# Designing a minibinder against an Aerophobetes nucleotidyltransferase

A phenylalanine on a loop of the nucleotidyltransferase from Candidatus Aerophobetes bacterium Ae_b3a marked the site for this design, presenting an aromatic ring among helices, short strands and other loops. The starting binder was a helical protein of 69 residues. All structures and effects described here were computed, and none rests on a binding measurement.

Target sequence: MTQEEVLQIVIATLEKNNIPYMLTGAIAVNYYGRPRLTHGVDIILNIERKHIQSIVDAFHQEFYISLEGIEDAIRHRTAFNIIHNETGLKIDFWMLTDEEYDKTRFSRKKRQTIFDRGMHISSAEDIILIKLLWYKNSTSEKHIIDAEGILQVQGNSIDNNYLIKWAEKLSVRGILKKLLKTA

Starting binder sequence: MSSSIFSEKMDKKLERFVLELRKDPENIDEKIVEFLKENGVENPSKEEVRWIRFDVVLLDDVLRKREKL

The two are predicted to dock like this:
């Protein structure tokens, strides 16, 4: 069994259990932007305490999963992970927050074909915005490189007005302005 | 050495590698081991090969879609 097959199983399981989700992070950078080697998968979940048992039941036989980890993630609006025992595929599940932008990007998720399966994934614009926020907070050059790559690869399909509106609200407009001049 | 130049070289290597695998999909894991060794990973682990395979399969799917547009 391959790691890409394991991801397909995870997505099918989330959908079967009606758990709202959105692929984000490095997998989305590779989907929209320039190819680079990455590790693991990031998924935003919109879940409540009532979902905990169905998640544990769905994953505990083939994955490492921690009930305490899920409870802590929901309480603090953070993250928990699962790790597929056979292949080592690690999936980080991030809790959706009540922040206005977080709700906005989640509502803008796209249905795209990945590994010949329909999956929900962040919009290209929202990956750019998230990378600008990460760059602002850490100044790691990889985030700005990722954002630039998405702008360059996607080109005219990017909604610049949406980017500018939210970059202003998120206080990253200066960084975005520089990227738009070089893209 | 500039980080921009290094990143561009890595992008070109990975995309070209994916296109080469497309021509001969047999023994993909052995070719990934060779790719890692050529790029400074002397003893690739099974886990590292699995990570590269995941990225390679994703990128092939993405590149095919971009070619149709």
């Amino acid at each position: 069994m391959t790691q890409e097959e394991v991801l397909q199983i995870v997505i099918a399981t989330l959908e079967k259990n009606n758990i709202p989700y959105m692929l984000t992070g490095a997998i989305a950078v590779n989907y929209y932007g320039r190819p680079r080697l990455t590790h693991g998968v990031d998924i935003i979940l919109n879940i409540e305490r009532k979902h905990i048992q169905s998640i544990v039941d769905a994953f505990h036989q083939e994955f490492y999963i921690s009930l305490e980890g899920i409870e802590d993630a929901i309480r603090h609006r953070t993250a928990f992970n699962i790790i597929h025992n056979e292949t080592g595929l690690k999936i980080d599940f991030w809790m959706l927050t009540d922040e206005e932008y977080d709700k906005t990007r989640f509502s803008r998720k796209k249905r795209q074909t990945i590994f010949d399966r329909g999956m929900h994934i962040s919009s290209a614009e929202d990956i750019i915005l998230i990378k600008l926020l990460w760059y602002k907070n850490s100044t790691s050059e990889k985030h700005i490189i990722d954002a630039e790559g998405i702008l360059q690869v996607q080109g005219n399909s990017i909604d610049n007005n949406y980017l500018i509106k939210w970059a202003e609200k998120l206080s990253v407009r200066g960084i975005l302005k520089k990227l738009l001049k070089t893209a | 050495m500039s980080s921009s130049i290094f990143s561009e070289k890595m992008d070109k290597k990975l995309e070209r590698f994916v296109l080469e695998l497309r021509k001969d999909p047999e023994n993909i894991d052995e070719k990934i081991v060779e790719f890692l060794k050529e790029n400074g990973v002397e003893n690739p682990s099974k886990e590292e090969v699995r990570w590269i395979r995941f990225d390679v399969v994703l990128l092939d799917d993405v590149l095919r879609k971009r070619e149709k547009l």

The binder's third helix lay across the site, with Phe54 and Leu58 against the target's Phe115 and its neighbours. From the first helix, binder Leu14 touched the target loop at Pro35, Arg36 and Leu37. Each variant carried mutations in the binder and was compared with the incumbent, the best design up to that point.

## 1. Arg53→Gln

Arg53→Gln left the binder's predicted standing unchanged. The arginine, on the third helix, had only grazed target Thr2 and Glu4, and glutamine found no lasting partner. Despite the nearby acid, the positive charge seemed to have contributed little, and the starting design stayed in place.

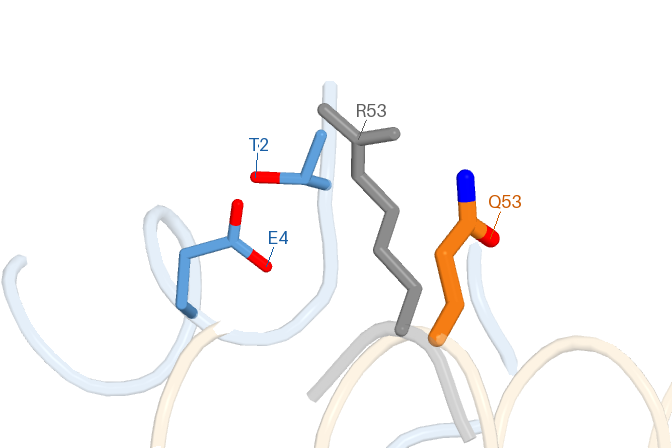
Arg53→Gln beside target Thr2 and Glu4, with the old side chain in gray, the new one in orange and target residues in blue. These views use one predicted model apiece and draw its polar contacts as dashes; a bond that most other predictions lack is treated as absent in the text.

## 2. Arg66→Met

With Arg66→Met, the design was a far poorer predicted binder. Near the end of the third helix, arginine had hydrogen-bonded to the backbone of target Tyr31 and Gly33 and rested against Val153. The variant could not be placed reliably on the target. Methionine is long and flexible, but its side chain cannot donate hydrogen bonds, so the arginine's polar tip had probably served as an anchor.

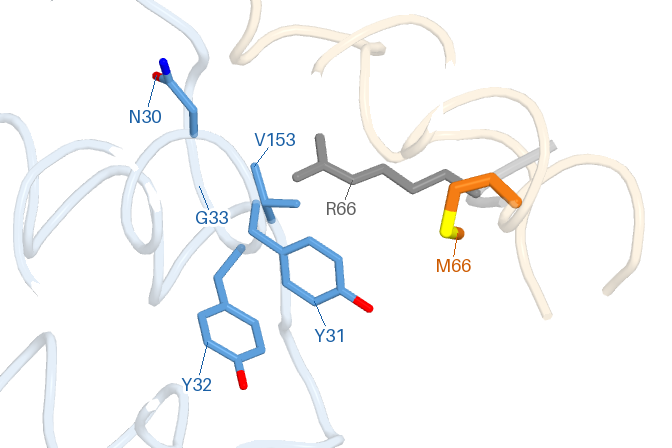
Arg66→Met with target Asn30, Tyr31, Tyr32, Gly33 and Val153.

## 3. Arg53→Asn, Leu58→Met and Val62→Met

Combining Arg53→Asn, Leu58→Met and Val62→Met also produced a much poorer predicted binder, with no dependable bound arrangement. Leu58 had nestled against target Ile27, Asn30 and Phe115, and Val62 against Tyr31, while Arg53 was peripheral. Flexible methionines may have fitted this surface less well than compact, branched side chains, although no single mutation could be blamed.

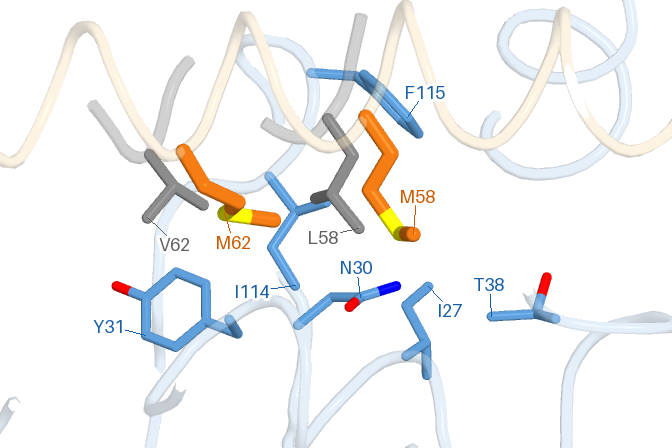
Leu58→Met and Val62→Met with target Ile27, Asn30, Tyr31, Thr38, Ile114 and Phe115.

## 4. Arg53→Ser

The Arg53→Ser variant was about as good a predicted binder as the incumbent and was not kept. Serine gave up the faint contact with target Thr2 and Glu4, while binder Arg50 gained a hydrogen bond to the backbone of target Thr87, as it had in variant 1. Position 53 apparently needed neither length nor charge.

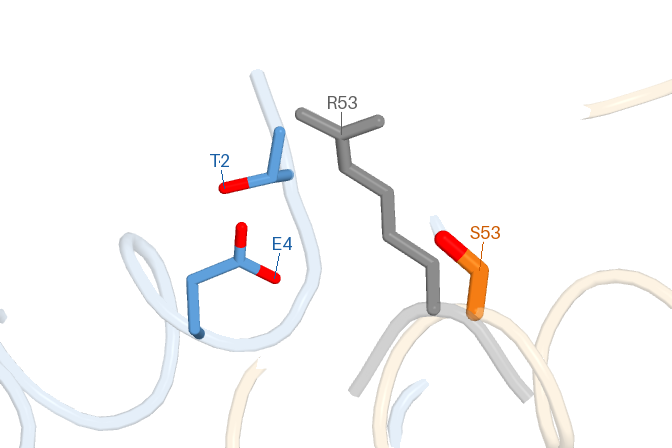
Arg53→Ser beside target Thr2 and Glu4.

## 5. Phe54→Ser, Asp61→Glu and Lys65→Arg

Phe54→Ser, Asp61→Glu and Lys65→Arg together made a far poorer predicted binder whose placement was uncertain. Phe54 had packed among target Gln3, Glu4, Leu7, Ile27, Val41 and Phe115. Asp61 and Lys65 had hydrogen-bonded to the backbone of target Phe115 and Thr113, respectively. Their replacements preserved charge, whereas serine removed a large nonpolar ring, making Phe54→Ser the likeliest cause, though an unproven one.

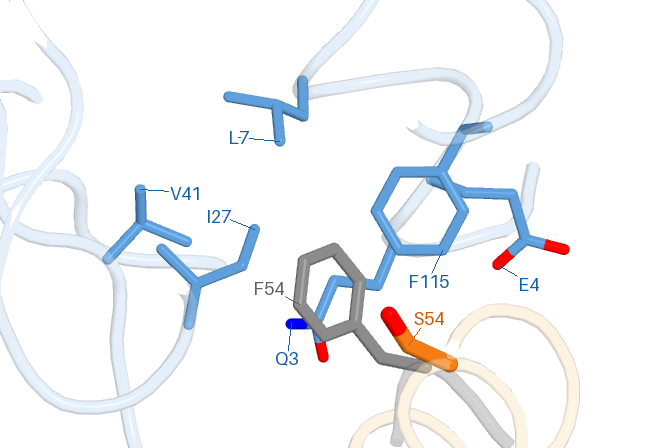
Phe54→Ser with target Gln3, Glu4, Leu7, Ile27, Val41 and Phe115.

## 6. Asp61→Met

Asp61→Met gave an essentially equivalent predicted binder. Aspartate had hydrogen-bonded to the backbone of target Phe115 but sat close to the like charge of target Asp116. Methionine dropped both interactions and lay against target Tyr31 and Ile114, and binder Lys65 gained a hydrogen bond to that tyrosine. Gains and losses may have cancelled, and Asp61 stayed.

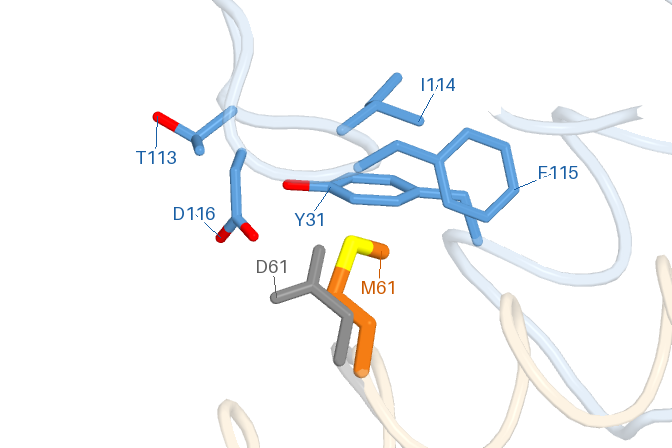
Asp61→Met with target Tyr31, Thr113, Ile114, Phe115 and Asp116.

## 7. Lys65→Arg

On its own, Lys65→Arg made the design neither a better nor a poorer predicted binder. Both long, basic side chains lay against target Thr113 and hydrogen-bonded to its backbone. Lysine was retained, and the result suggested that this mutation had not been the main problem in variant 5.

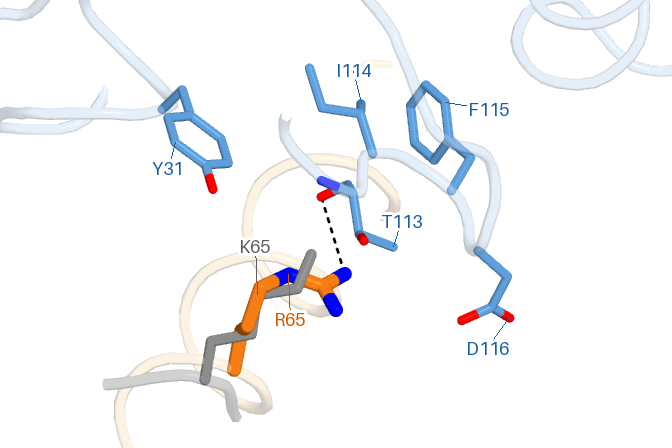
Lys65→Arg with target Tyr31, Thr113, Ile114, Phe115 and Asp116.

## 8. Ser7→Leu, Phe54→Asn and Val62→Thr

A far poorer predicted binder resulted from Ser7→Leu, Phe54→Asn and Val62→Thr, and no convincing complex emerged. Ser7, on the first helix, had made no stable contact. The other mutations put polar groups where Phe54 had met the patch around target Val41 and Phe115 and where Val62 had met Tyr31. Burying polar groups without partners is costly, which could explain the combined effect.

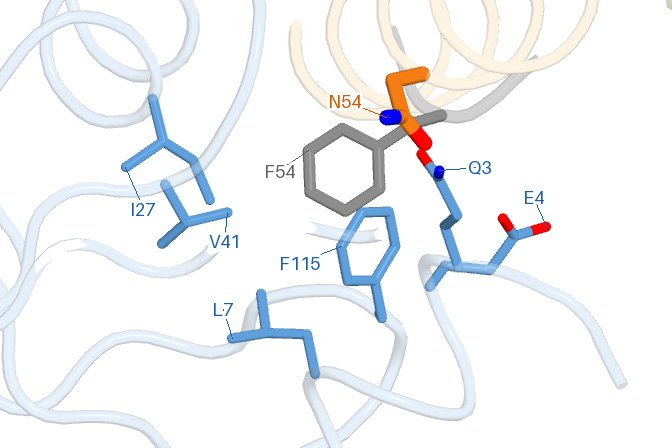
Phe54→Asn, with the variant overlaid on the earlier design's pose, among target Gln3, Glu4, Leu7, Ile27, Val41 and Phe115.

## 9. Val62→Ile

Val62→Ile yielded a better predicted binder, which became the incumbent. Valine had touched target Tyr31, and isoleucine reached Asn30 as well. One helical turn away, binder Arg66 added a hydrogen bond to the backbone of target Asn30. Isoleucine probably filled spare room while staying branched and nonpolar, a pairing of properties that neither methionine nor threonine had offered in the earlier combinations.

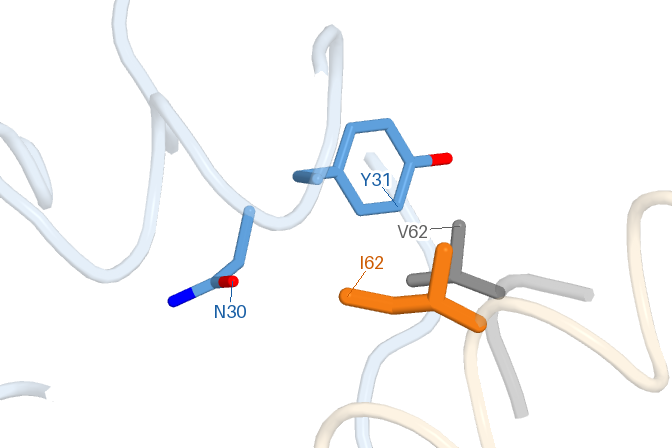
Val62→Ile against target Asn30 and Tyr31.

## 10. Asp55→Ser, Val57→Lys and Leu59→Ile

The variant carrying Asp55→Ser, Val57→Lys and Leu59→Ile was a better predicted binder, and all three mutations were carried forward. Serine kept the aspartate's contact with target Leu37 and its hydrogen bond to the Thr38 backbone, but lost the other interactions with Thr38. Lysine, like valine, touched target Glu4 and Phe115. Isoleucine kept target Pro35 but left Asn30. Meanwhile, binder Phe54 exchanged target Leu7 for Thr38, and binder Leu14 gained contact with target Arg36.

Removing a charge from the interface or placing a positive one near Glu4 might have helped, but no salt bridge appeared, and the contacts did not single out a cause.

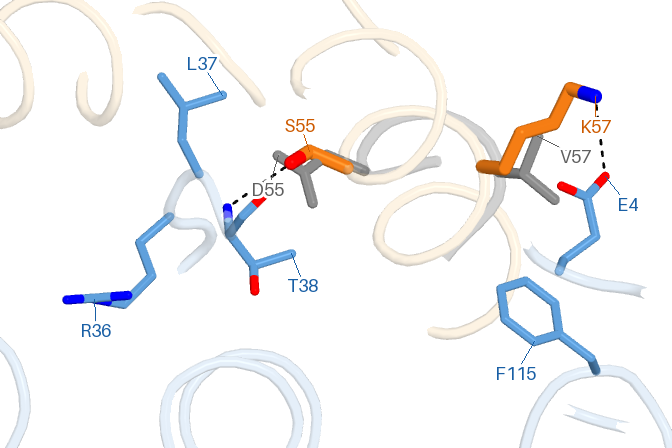
Asp55→Ser and Val57→Lys with target Glu4, Arg36, Leu37, Thr38 and Phe115.

## 11. Glu8→Arg

Glu8→Arg produced a comparable predicted binder and was not adopted. From the first helix, glutamate had just brushed target Ile145, whereas arginine packed against it and formed a salt bridge with target Glu148. However, binder Asp11 lost its hydrogen bond to the backbone of target Leu37. That loss may have offset the gain, and salt bridges at the edge of an interface often add little because water competes for the charges.

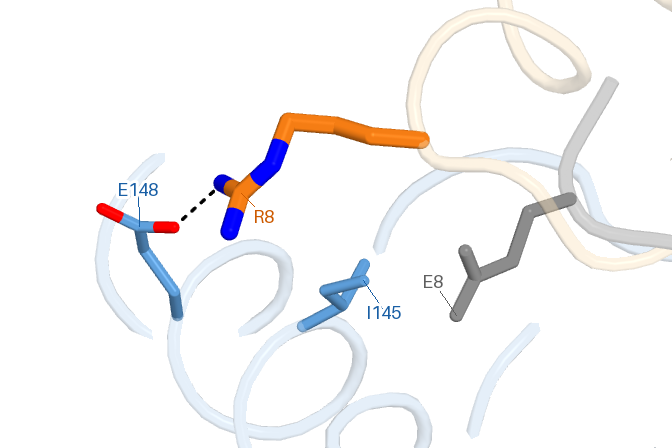
Glu8→Arg near target Ile145 and Glu148, with the old binder overlaid on the new pose.

## 12. Trp51→Val

After Trp51→Val, the design was a better predicted binder and took over as the incumbent. Valine, early in the third helix, preserved the contact with target His39 despite its much smaller size. Neighbouring binder Arg50 now packed against target Gln3 and hydrogen-bonded to it through both backbone and side chain, while binder Phe54 lost touch with target Glu4. Removing the bulky indole may have let this end of the helix settle more favorably.

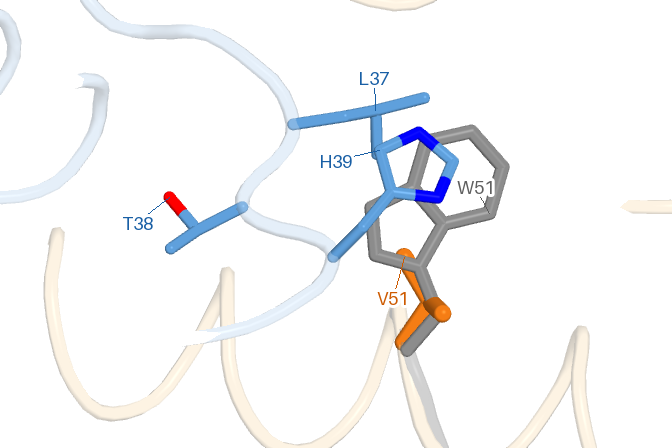
Trp51→Val with target Leu37, Thr38 and His39.

## 13. Leu14→Asp, Ile52→Met and Ser55→Asp

Leu14→Asp, Ile52→Met and Ser55→Asp made the design a far poorer predicted binder, and it shifted on the target. Asp14 hydrogen-bonded to the backbone of target Leu37 but lost the leucine's contact with Pro35. Met52 pressed on target Leu37, which isoleucine had scarcely reached, and Asp55 lacked the serine's bond to the target Thr38 backbone. Binder Asp11 and Arg50 also lost hydrogen bonds, and binder Lys12 approached the like charge of target Arg34.

Because the starting design had accommodated Asp55, the new charge at position 14 was a plausible culprit, but its effect was not isolated.

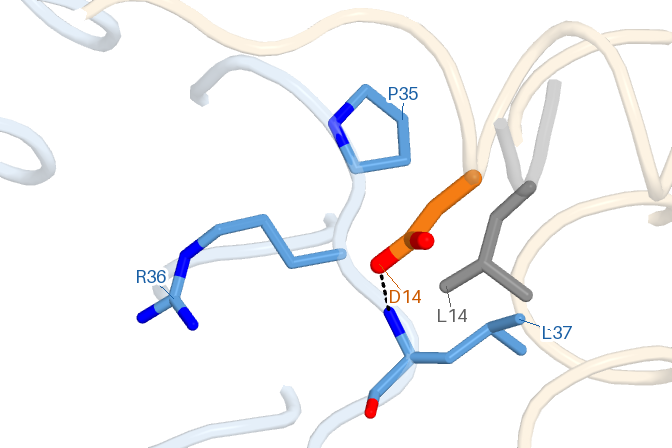
Leu14→Asp against target Pro35, Arg36 and Leu37.

## 14. Ser7→Ala, Phe54→Met and Asp61→Glu

With Ser7→Ala, Phe54→Met and Asp61→Glu, the variant was a poorer predicted binder. Position 7 still had no steady contact. Methionine kept much of the phenylalanine's packing but lost target Val41 and picked up Glu4. Glutamate kept the bond to the target Phe115 backbone and remained near Asp116. Binder Arg50 lost its hydrogen bonds to target Gln3 and His39. The milder decline than in variants 5 and 8 was consistent with a nonpolar chain partly replacing the ring, although accompanying mutations blurred each comparison.

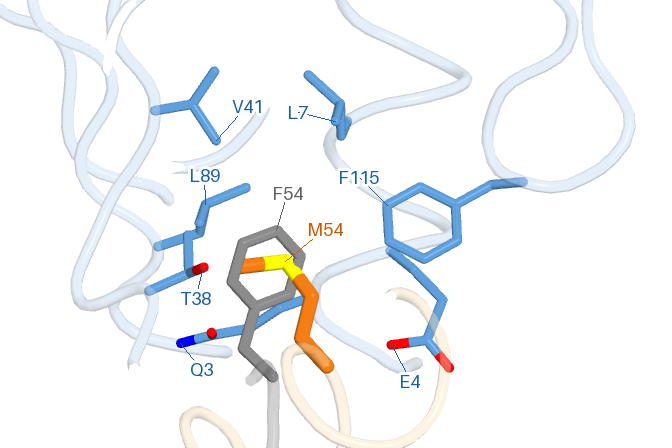
Phe54→Met with target Gln3, Glu4, Leu7, Thr38, Val41, Leu89 and Phe115.

## 15. Asp11→Glu

Asp11→Glu gave a predicted binder on a par with the incumbent. The longer acid, on the first helix, kept the hydrogen bond to the target Leu37 backbone, packed against Arg36 and Leu37, and formed a salt bridge with target Lys142. Binder Leu14 lost its contact with target Arg36, perhaps cancelling the benefit. Aspartate remained.

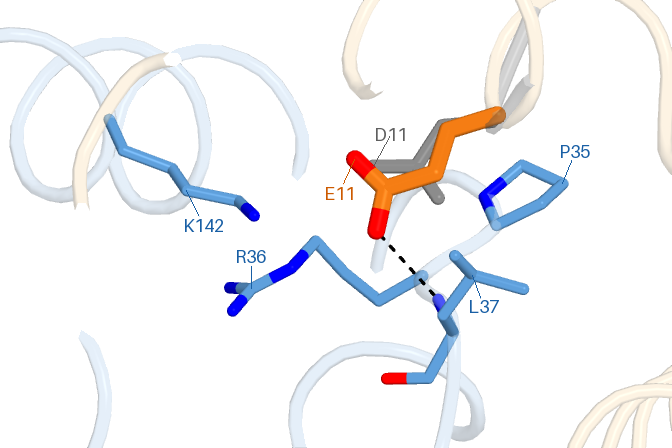
Asp11→Glu with target Pro35, Arg36, Leu37 and Lys142.

## 16. Glu8→Gln

The Glu8→Gln variant was a similar predicted binder and did not displace the incumbent. Glutamine made firmer contact with target Ile145 than glutamate had. With acidic, basic and neutral side chains performing alike, position 8 seemed to matter little.

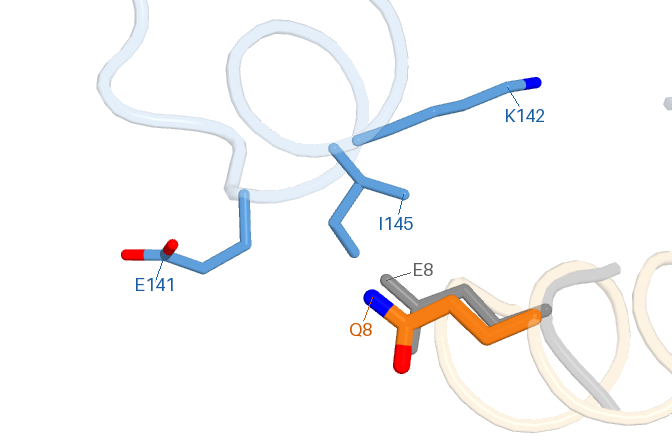
Glu8→Gln near target Glu141, Lys142 and Ile145.

## 17. Glu15→Tyr

Glu15→Tyr left the design an equally good predicted binder and was not retained. Like glutamate, tyrosine only skimmed target Pro35, so its ring probably buried little surface. Binder Asp11 gained packing against target Arg34 and Pro35 but lost its hydrogen bond to the Leu37 backbone.

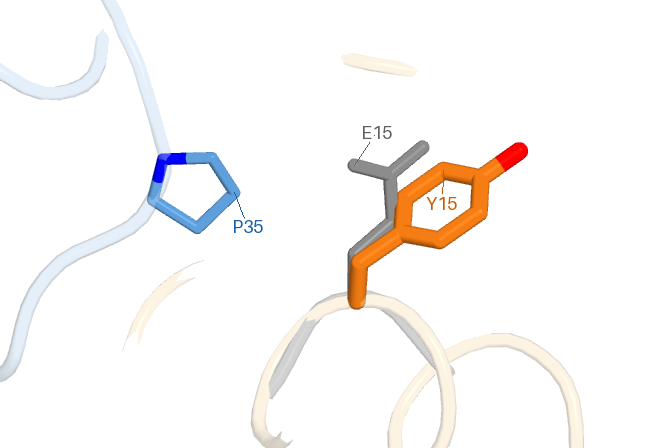
Glu15→Tyr beside target Pro35.

## The resulting design

The best design was variant 12, which carried Trp51→Val, Asp55→Ser, Val57→Lys, Leu59→Ile and Val62→Ile, all on the third helix. It was a far better predicted binder than the starting design, and its interface was modelled with confidence.

Final binder sequence: MSSSIFSEKMDKKLERFVLELRKDPENIDEKIVEFLKENGVENPSKEEVRVIRFSVKLIDDILRKREKL

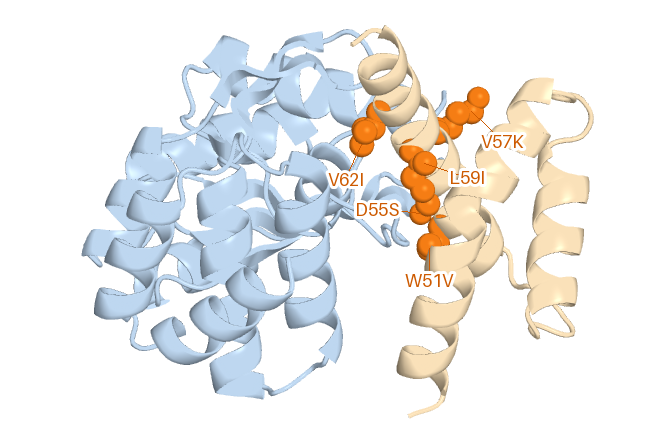
The whole final complex, with the target in pale blue, the binder in pale orange and side chains that differ from the start as orange spheres.

## What the target asked of a binder

The predictions favored a nonpolar stripe along the third helix, with polar anchors at its ends. Binder Phe54 supplied a large ring against target Val41, Leu89 and Phe115, Leu58 met Ile27 and Phe115, and Ile62 fitted against Asn30 and Tyr31. At one end, binder Arg66 donated hydrogen bonds to the target backbone at Asn30, Tyr31 and Gly33. At the other, binder Arg50 engaged target Gln3 and His39, and valine was preferred to tryptophan at position 51.

Along the target loop from Pro35 to Thr38, the favored design placed nonpolar Leu14 and Ile59, with backbone hydrogen bonds from Asp11 and Ser55. Ser55, Lys57 and Ile59 were supported only as a set. Binder positions 8, 15, 53 and 61 tolerated quite different side chains, position 65 accepted lysine or arginine, and added peripheral salt bridges brought no clear predicted gain.

The clearest thing to avoid was removing the hydrogen-bonding tip of Arg66. On the weaker evidence of combined mutations, the predictions also disfavored an acid at position 14, methionines at 58 and 62, and replacement of Phe54, especially by a small polar residue.